# Substitutions in a minibinder against phosphoserine phosphatase

The target is phosphoserine phosphatase from Lachnospiraceae.

Target sequence: MNVYDFDKTIYKKDCSIQFYLFAIKKNPQIIFKCLFKQILAIIEYKRDKIDKKEMKKIYFCFLKYINTKEMLEEFIEKEIKNINGWYLEQKKKDDVIISASPEFLVKAFMGKLGITSVIASKVDIETGEFYGENCYGEEKVVRFQKMYGMTRVEKFYTDSVSDLPMAKRAEKAYLVRNGKVGDFLL

Starting binder sequence: MTLREAFERLLRAFGRFADRFPSDRLPADDDDDDEDSEDVDERIEREILRAVAEFKREYRKYMRRAAQ

Predicted starting complex, target first:
Amino acid sequence: MNVYDFDKTIYKKDCSIQFYLFAIKKNPQIIFKCLFKQILAIIEYKRDKIDKKEMKKIYFCFLKYINTKEMLEEFIEKEIKNINGWYLEQKKKDDVIISASPEFLVKAFMGKLGITSVIASKVDIETGEFYGENCYGEEKVVRFQKMYGMTRVEKFYTDSVSDLPMAKRAEKAYLVRNGKVGDFLL
Amino acid sequence: MTLREAFERLLRAFGRFADRFPSDRLPADDDDDDEDSEDVDERIEREILRAVAEFKREYRKYMRRAAQ
């Protein structure tokens, strides 16, 4: 079985950021409800003044102010061209996508590709509320083991060294930089 | 500047800011800190905060004229 991160790995960009920019462009009033608080929360998180869970809670509050399901369809149609060609050439039906991005968003992309196995952060599509832990770092391994047990991971692809725990779980790990696949070197 | 121009500048500044600080990635997750990276980050943070302030000022001006 092969396992993939999504953002900057299968998809060329960060999908939650691109979706938010798309939402702002469609409904600029979000700026007055959310954007300043979101920027400050990200900065405070970088400065260790708040934790990651609190920062992400503030970030995803924008979902309350949009019709996410309707907006999502248009967004995916626009952004599906930004799936990396190397993935399209090698994708398999039993691929597993593992991502810290909202599950509803990753599933929308991967559903267009016929891939249904997605492990990601459980975020309420209407409210932005998190269910459980952020699917990040060690949590990716915990979530993968719950779903697939000790199933052999042949290949793992990511853009980030933060995925070292998942990379260690795989027989071969790859690092993606600017759409180019290389070795994940320690 | 116009409200539209302020909005477009804000979107570009936020794009640059977000590219440096994705929602699922921390600067501390990098193996090596780059001294130039910290200076760039501070400049980008100042730029986005400035762009937010400029948009708010232009929006208030627009809303005052629309209310007259």

All structures here are predictions, and every verdict on binding is computed from their interfaces rather than measured.

## The first helix and the loop

The first variant is F17L, at a phenylalanine in the binder's first helix that rests against target I39, I42 and I43. It is expected to enhance affinity and becomes the running best. L17 keeps I39 and I42 but gives up I43, while binder F14 now reaches target I42. The smaller side chain may let its neighbor settle closer.

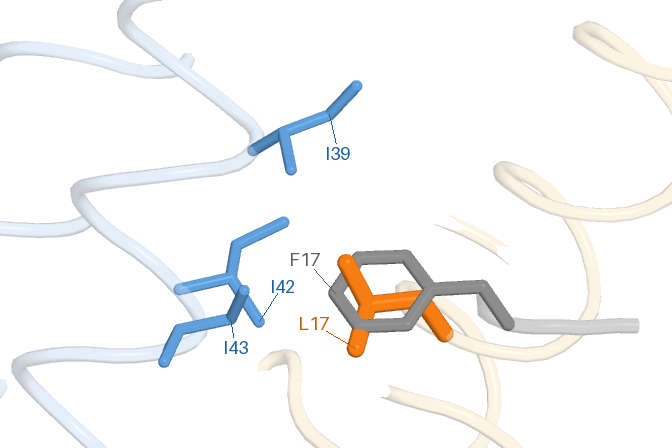
F17L beside target I39, I42 and I43, with the old side chain in gray, the new one in orange and target residues in blue. Each close-up shows one of several predicted models, with close polar atoms joined by dashes; the text goes by what most predictions agree on, which may be fewer bonds.

F14M changes that neighbor, which touches target Y20, L21, L35, I39, I42 and Y59. This is expected to be a much weaker binder, and it has no reliable modelled pose. Methionine is hydrophobic too, but its flexible chain probably cannot fill this pocket as a flat ring does.

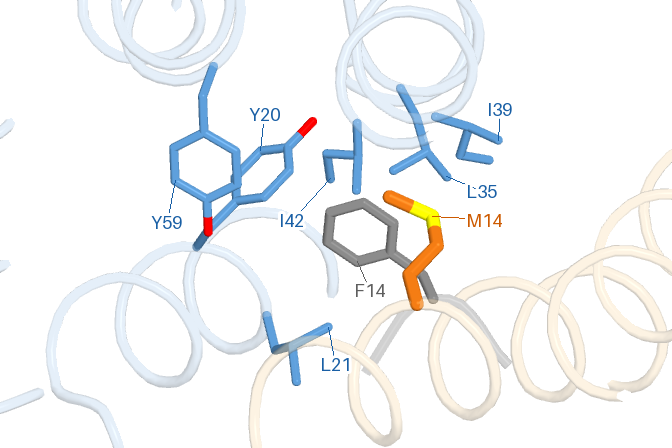
F14M laid onto the earlier design's pose, among target Y20, L21, L35, I39, I42 and Y59.

L26A trims a binder loop residue lying against target V161 and S162. Affinity is expected to stay about the same, so the running best keeps leucine. A26 makes no lasting target contact, suggesting that leucine's contacts bring little net benefit.

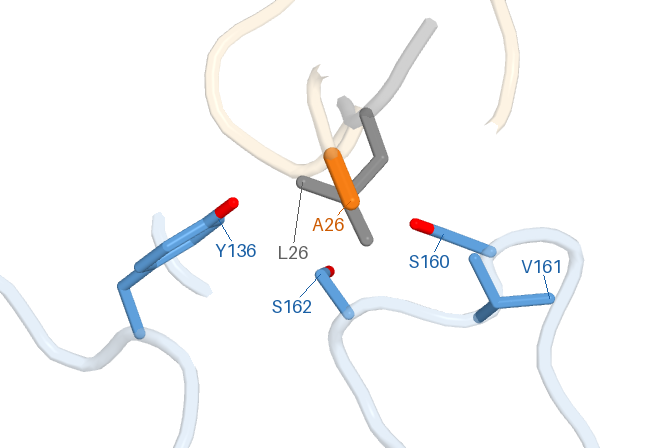
L26A with target Y136, S160, V161 and S162.

F14L+F21Y changes both the binder's pocket residue and F21, which leans on target I42 and K46. The pair is expected to reduce affinity sharply, and the binder cannot be placed with confidence. Losing the ring at position 14 is a plausible cause, given F14M, but the new hydroxyl at 21 could also contribute.

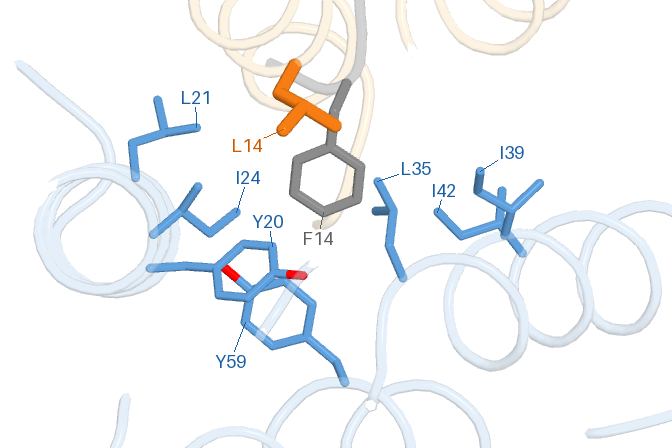
F14L among target Y20, L21, I24, L35, I39, I42 and Y59.

## Helix contacts around target I24 and I31

F7K puts a charge where the binder's phenylalanine meets target I24, P28 and I31. It is expected to make little difference and is not kept. K7 touches only I31, while binder L10 loses target I31 and binder L11 loses target K25. The ring seems dispensable, perhaps because lysine's hydrocarbon stem covers some surface while its charge stays in water.

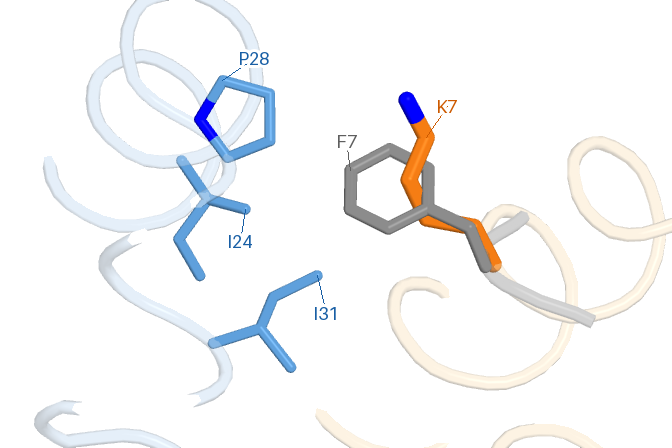
F7K beside target I24, P28 and I31.

L11V shortens the binder leucine that contacts target L21, I24 and K25. The substitution is expected to hurt, and no dependable pose emerges. Valine has less reach and is less comfortable in a helix, either of which could loosen the fit.

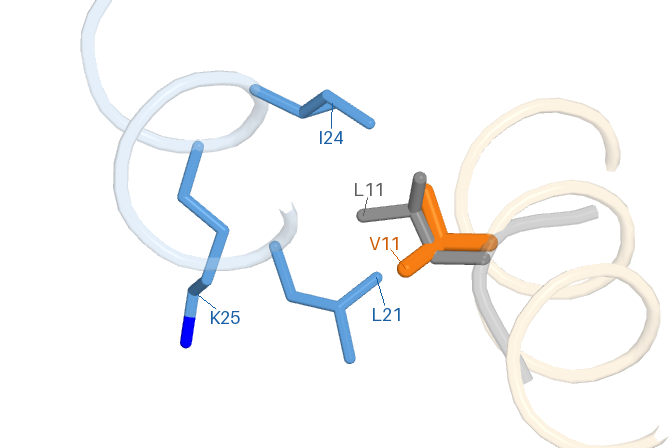
L11V with target L21, I24 and K25.

On the binder's second helix, F55H replaces a ring nestled against target I31, F32 and F36. Affinity is expected to drop steeply, with the binding geometry left uncertain. Histidine is still aromatic, but it is smaller and more polar, probably a poor match for such an oily patch.

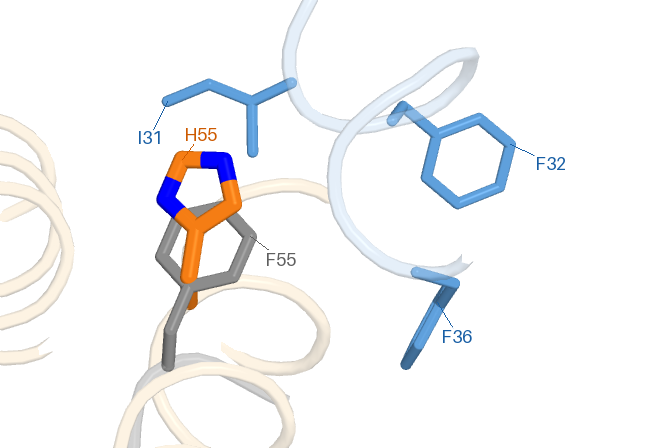
F55H against target I31, F32 and F36.

L11D returns to the leucine facing target L21, I24 and K25. This variant is expected to be a far weaker binder and gives no trustworthy pose. Although K25 could in principle pair with aspartate, burying a short, charged group beside L21 and I24 likely costs much more. Together with L11V, this suggests a need for both length and hydrophobicity.

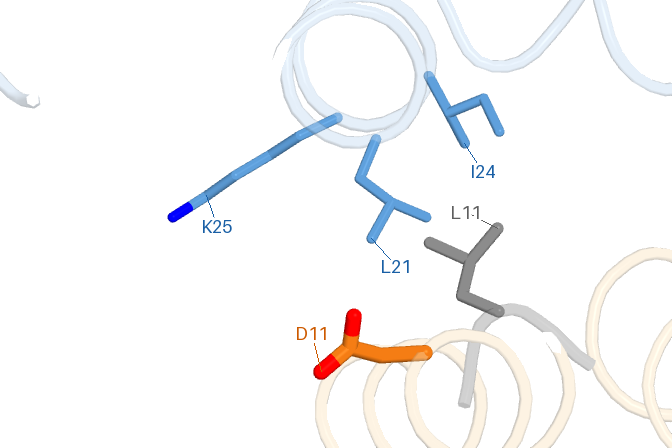
L11D with target L21, I24 and K25.

## The loop and the flanking helices

L26I reshapes the binder loop leucine that touches target V161 and S162. It is expected to reduce affinity. I26 contacts target R177 instead, binder F21 gains target M55, and binder F14 loses target Y59. Branching next to the backbone may shift the loop enough to disturb the first helix.

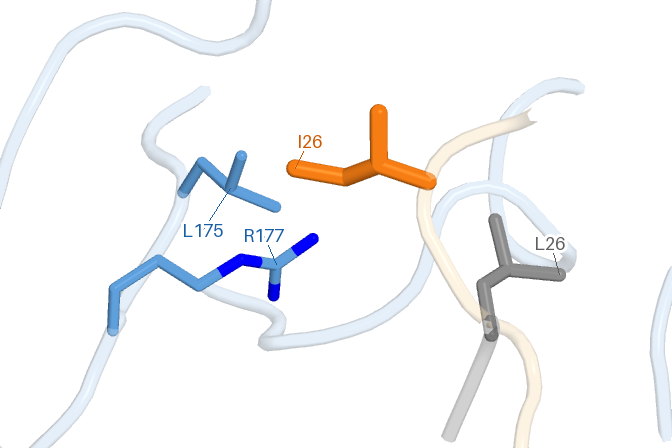
L26I with target L175 and R177, the old binder laid onto the new pose.

I48L makes the opposite swap in the second helix, where binder I48 meets target I39. It is expected to hurt badly, and the prediction settles on no convincing arrangement. Side-chain shape may matter for packing here, but the contact with I39 does not explain so large an effect.

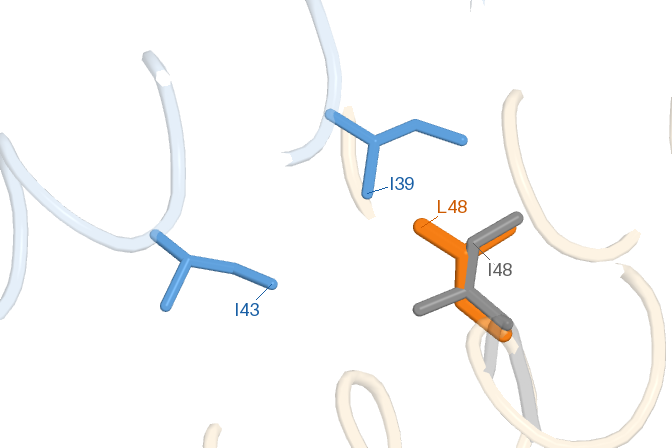
I48L near target I39 and I43.

F7W enlarges the binder ring next to target I24, P28 and I31. The result is expected to be a much weaker binder, with no well-defined pose. Since lysine is tolerated here, the likely problem is fitting tryptophan's rigid bulk. The running best still carries only F17L.

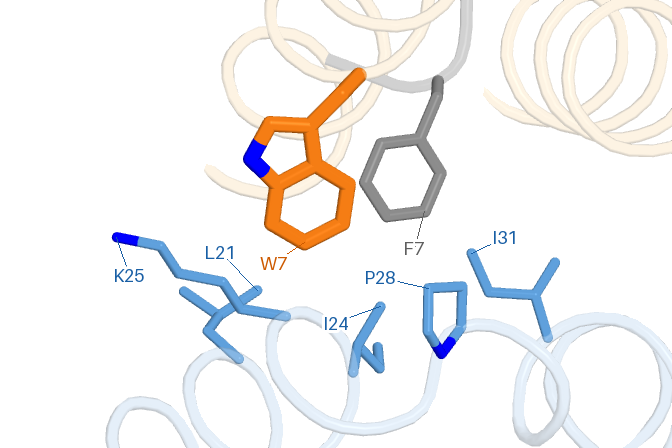
F7W among target L21, I24, K25, P28 and I31.

D30Y+E42D changes a binder loop residue and a second-helix residue, neither in steady contact with the target. Together they are expected to enhance affinity, and both join the running best. D42 forms a salt bridge with target K46, while Y30 finds no stable partner. Elsewhere, binder D24 gains contact with target Y136 and a backbone hydrogen bond to S162, and binder R25 pairs with target D159. Better charge pairing and a reseated loop may both contribute, but neither substitution can be credited alone.

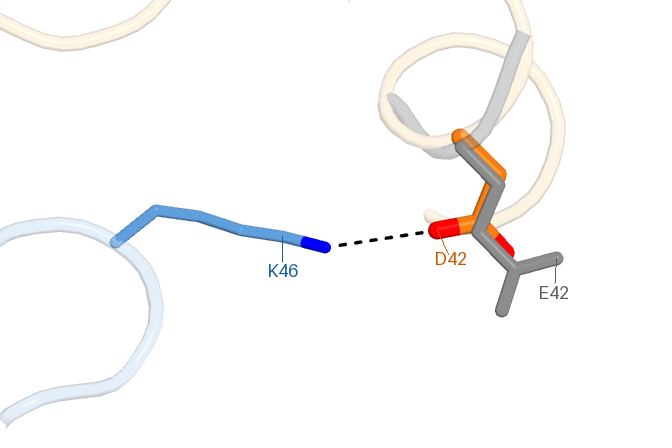
E42D with target K46.

## The first helix around target I39 and I42

F14W+D19L enlarges the binder ring in the pocket lined by target Y20, L35 and Y59, and removes binder D19's salt bridge to target K8. The combination is expected to reduce affinity greatly, leaving no credible pose. Pocket crowding, the lost charge pair or both could be responsible.

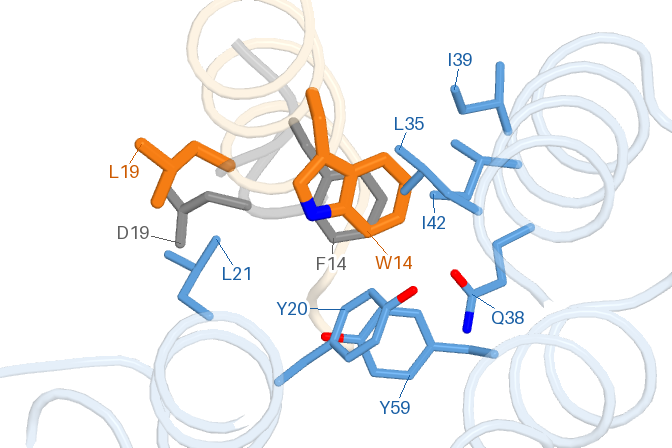
F14W+D19L, with target Y20, L21, L35, Q38, I39, I42 and Y59.

F14S+A28R alters the same pocket residue along with a binder loop alanine that only grazes target V161 and R177. This is expected to hurt severely, and the binder's placement is unresolved. Small, polar serine probably leaves the pocket unfilled, though arginine's effect cannot be separated out.

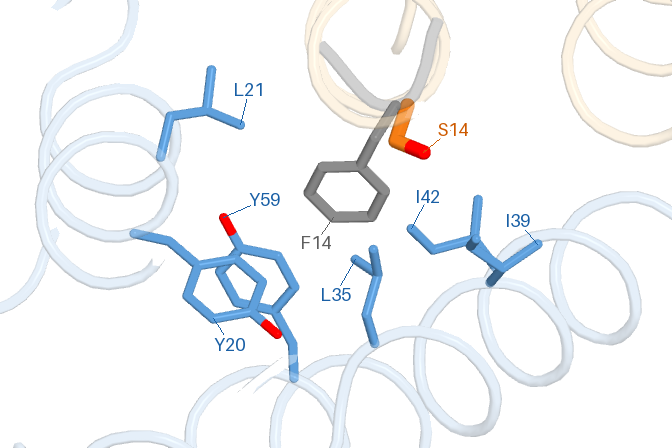
F14S laid onto the earlier design's pose, among target Y20, L21, L35, I39, I42 and Y59.

L17V further shrinks the binder residue touching target I39 and I42. It is expected to give a much weaker binder, with no reliable pose to inspect. The benefit of F17L therefore does not extend to ever smaller residues: leucine may be about the ideal size, with valine too short and less suited to a helix.

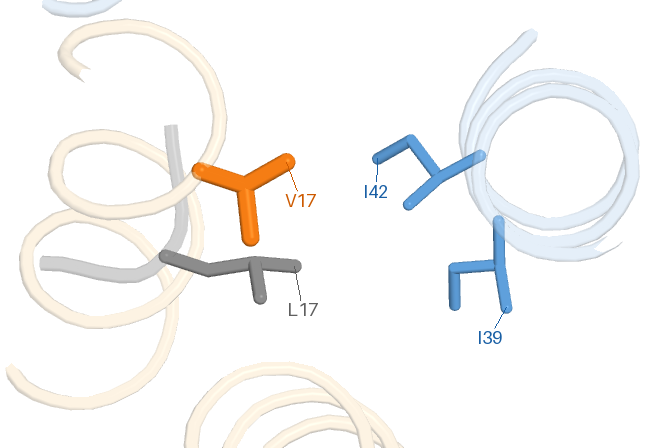
L17V beside target I39 and I42.

F14R+F21Y replaces the binder's pocket phenylalanine and the one against target I42 and K46. A large loss of affinity is expected, and the modelled complex is uncertain. Burying arginine's charge among hydrophobic residues is the likely difficulty, although F21Y has no separate test.

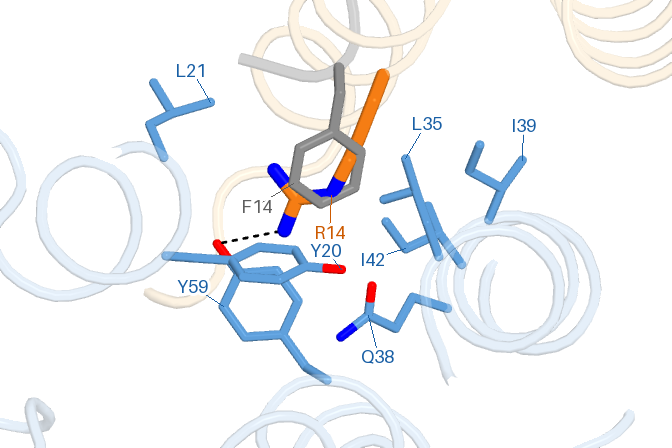
F14R among target Y20, L21, L35, Q38, I39, I42 and Y59.

## Where the first helix meets the loop

L26A again trims the binder leucine against target V161 and S162, now with D30Y+E42D present. This time it is expected to help, and it enters the running best. A26 just brushes target S160, V161 and S162, while binder D24 gains contact with target A100 and a hydrogen bond to N134. A small residue may let the loop settle further once its polar contacts are in place, which would explain why the same substitution is neutral in the earlier background.

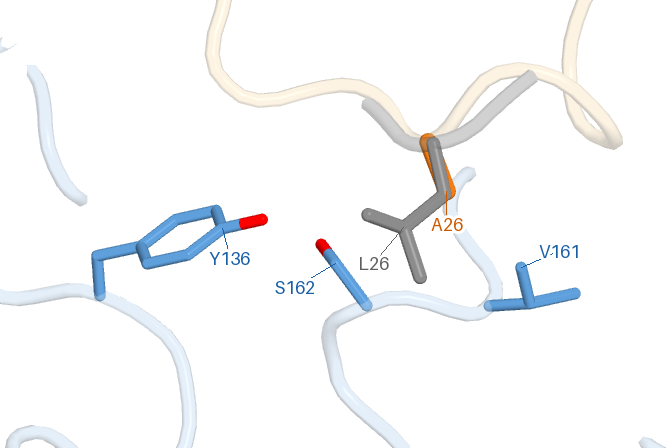
L26A with target Y136, V161 and S162.

P22V replaces the proline at the end of the binder's first helix, which touches target I42 and M55. The variant is expected to be a stronger binder and is kept. V22 retains those contacts and adds target Y59, although binder D24 loses its backbone hydrogen bond to target S162. Valine probably extends the hydrophobic surface, and removing proline's backbone constraint may also help.

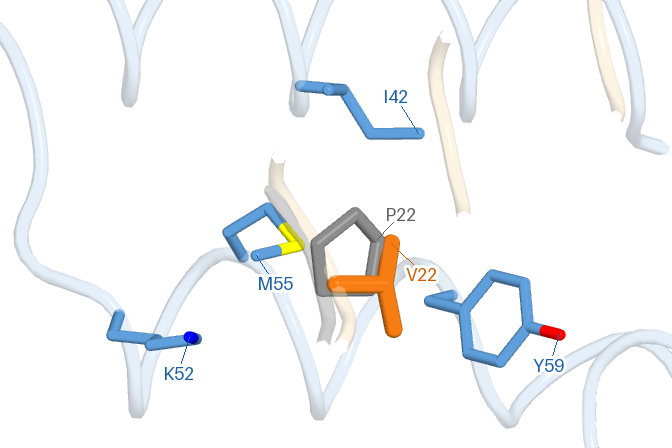
P22V with target I42, K52, M55 and Y59.

## The whole interface

The overall best design is F17L+P22V+L26A+D30Y+E42D. It is expected to be a much stronger binder than the start, and its interface is predicted with confidence.

Final binder sequence: MTLREAFERLLRAFGRLADRFVSDRAPADYDDDDEDSEDVDDRIEREILRAVAEFKREYRKYMRRAAQ

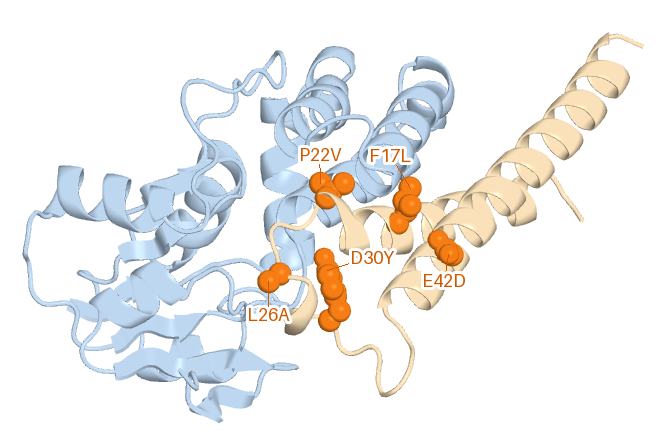
The final complex, with the target in pale blue, the binder in pale orange and side chains that differ from the start as orange spheres.

The predictions favor a closely fitted hydrophobic face across both binder helices. F14 sits among target Y20, L35, I39 and Y59, and F55 covers target I31, F32 and F36. Around them, the binder does best with leucine at 11 and 17, valine at 22 and isoleucine at 48. Position 7 accepts phenylalanine or lysine.

Beyond that face, they favor complementary charges and, alongside D30Y+E42D, a small residue at binder position 26. In the final model, binder D42 and E45 pair with target K46, and binder D19 with target K8. In the binder's loop, D24 pairs with target K52 and K56, R25 with target D159, and D29 with target R177, though none of these salt bridges is tested in isolation.

The predictions argue against replacing binder F14, putting polar groups at 11 or 55, shortening 11 or 17 to valine, or placing tryptophan at 7. Even exchanging leucine and isoleucine at 26 or 48 is expected to hurt, so shape appears to matter to this target as well as hydrophobicity.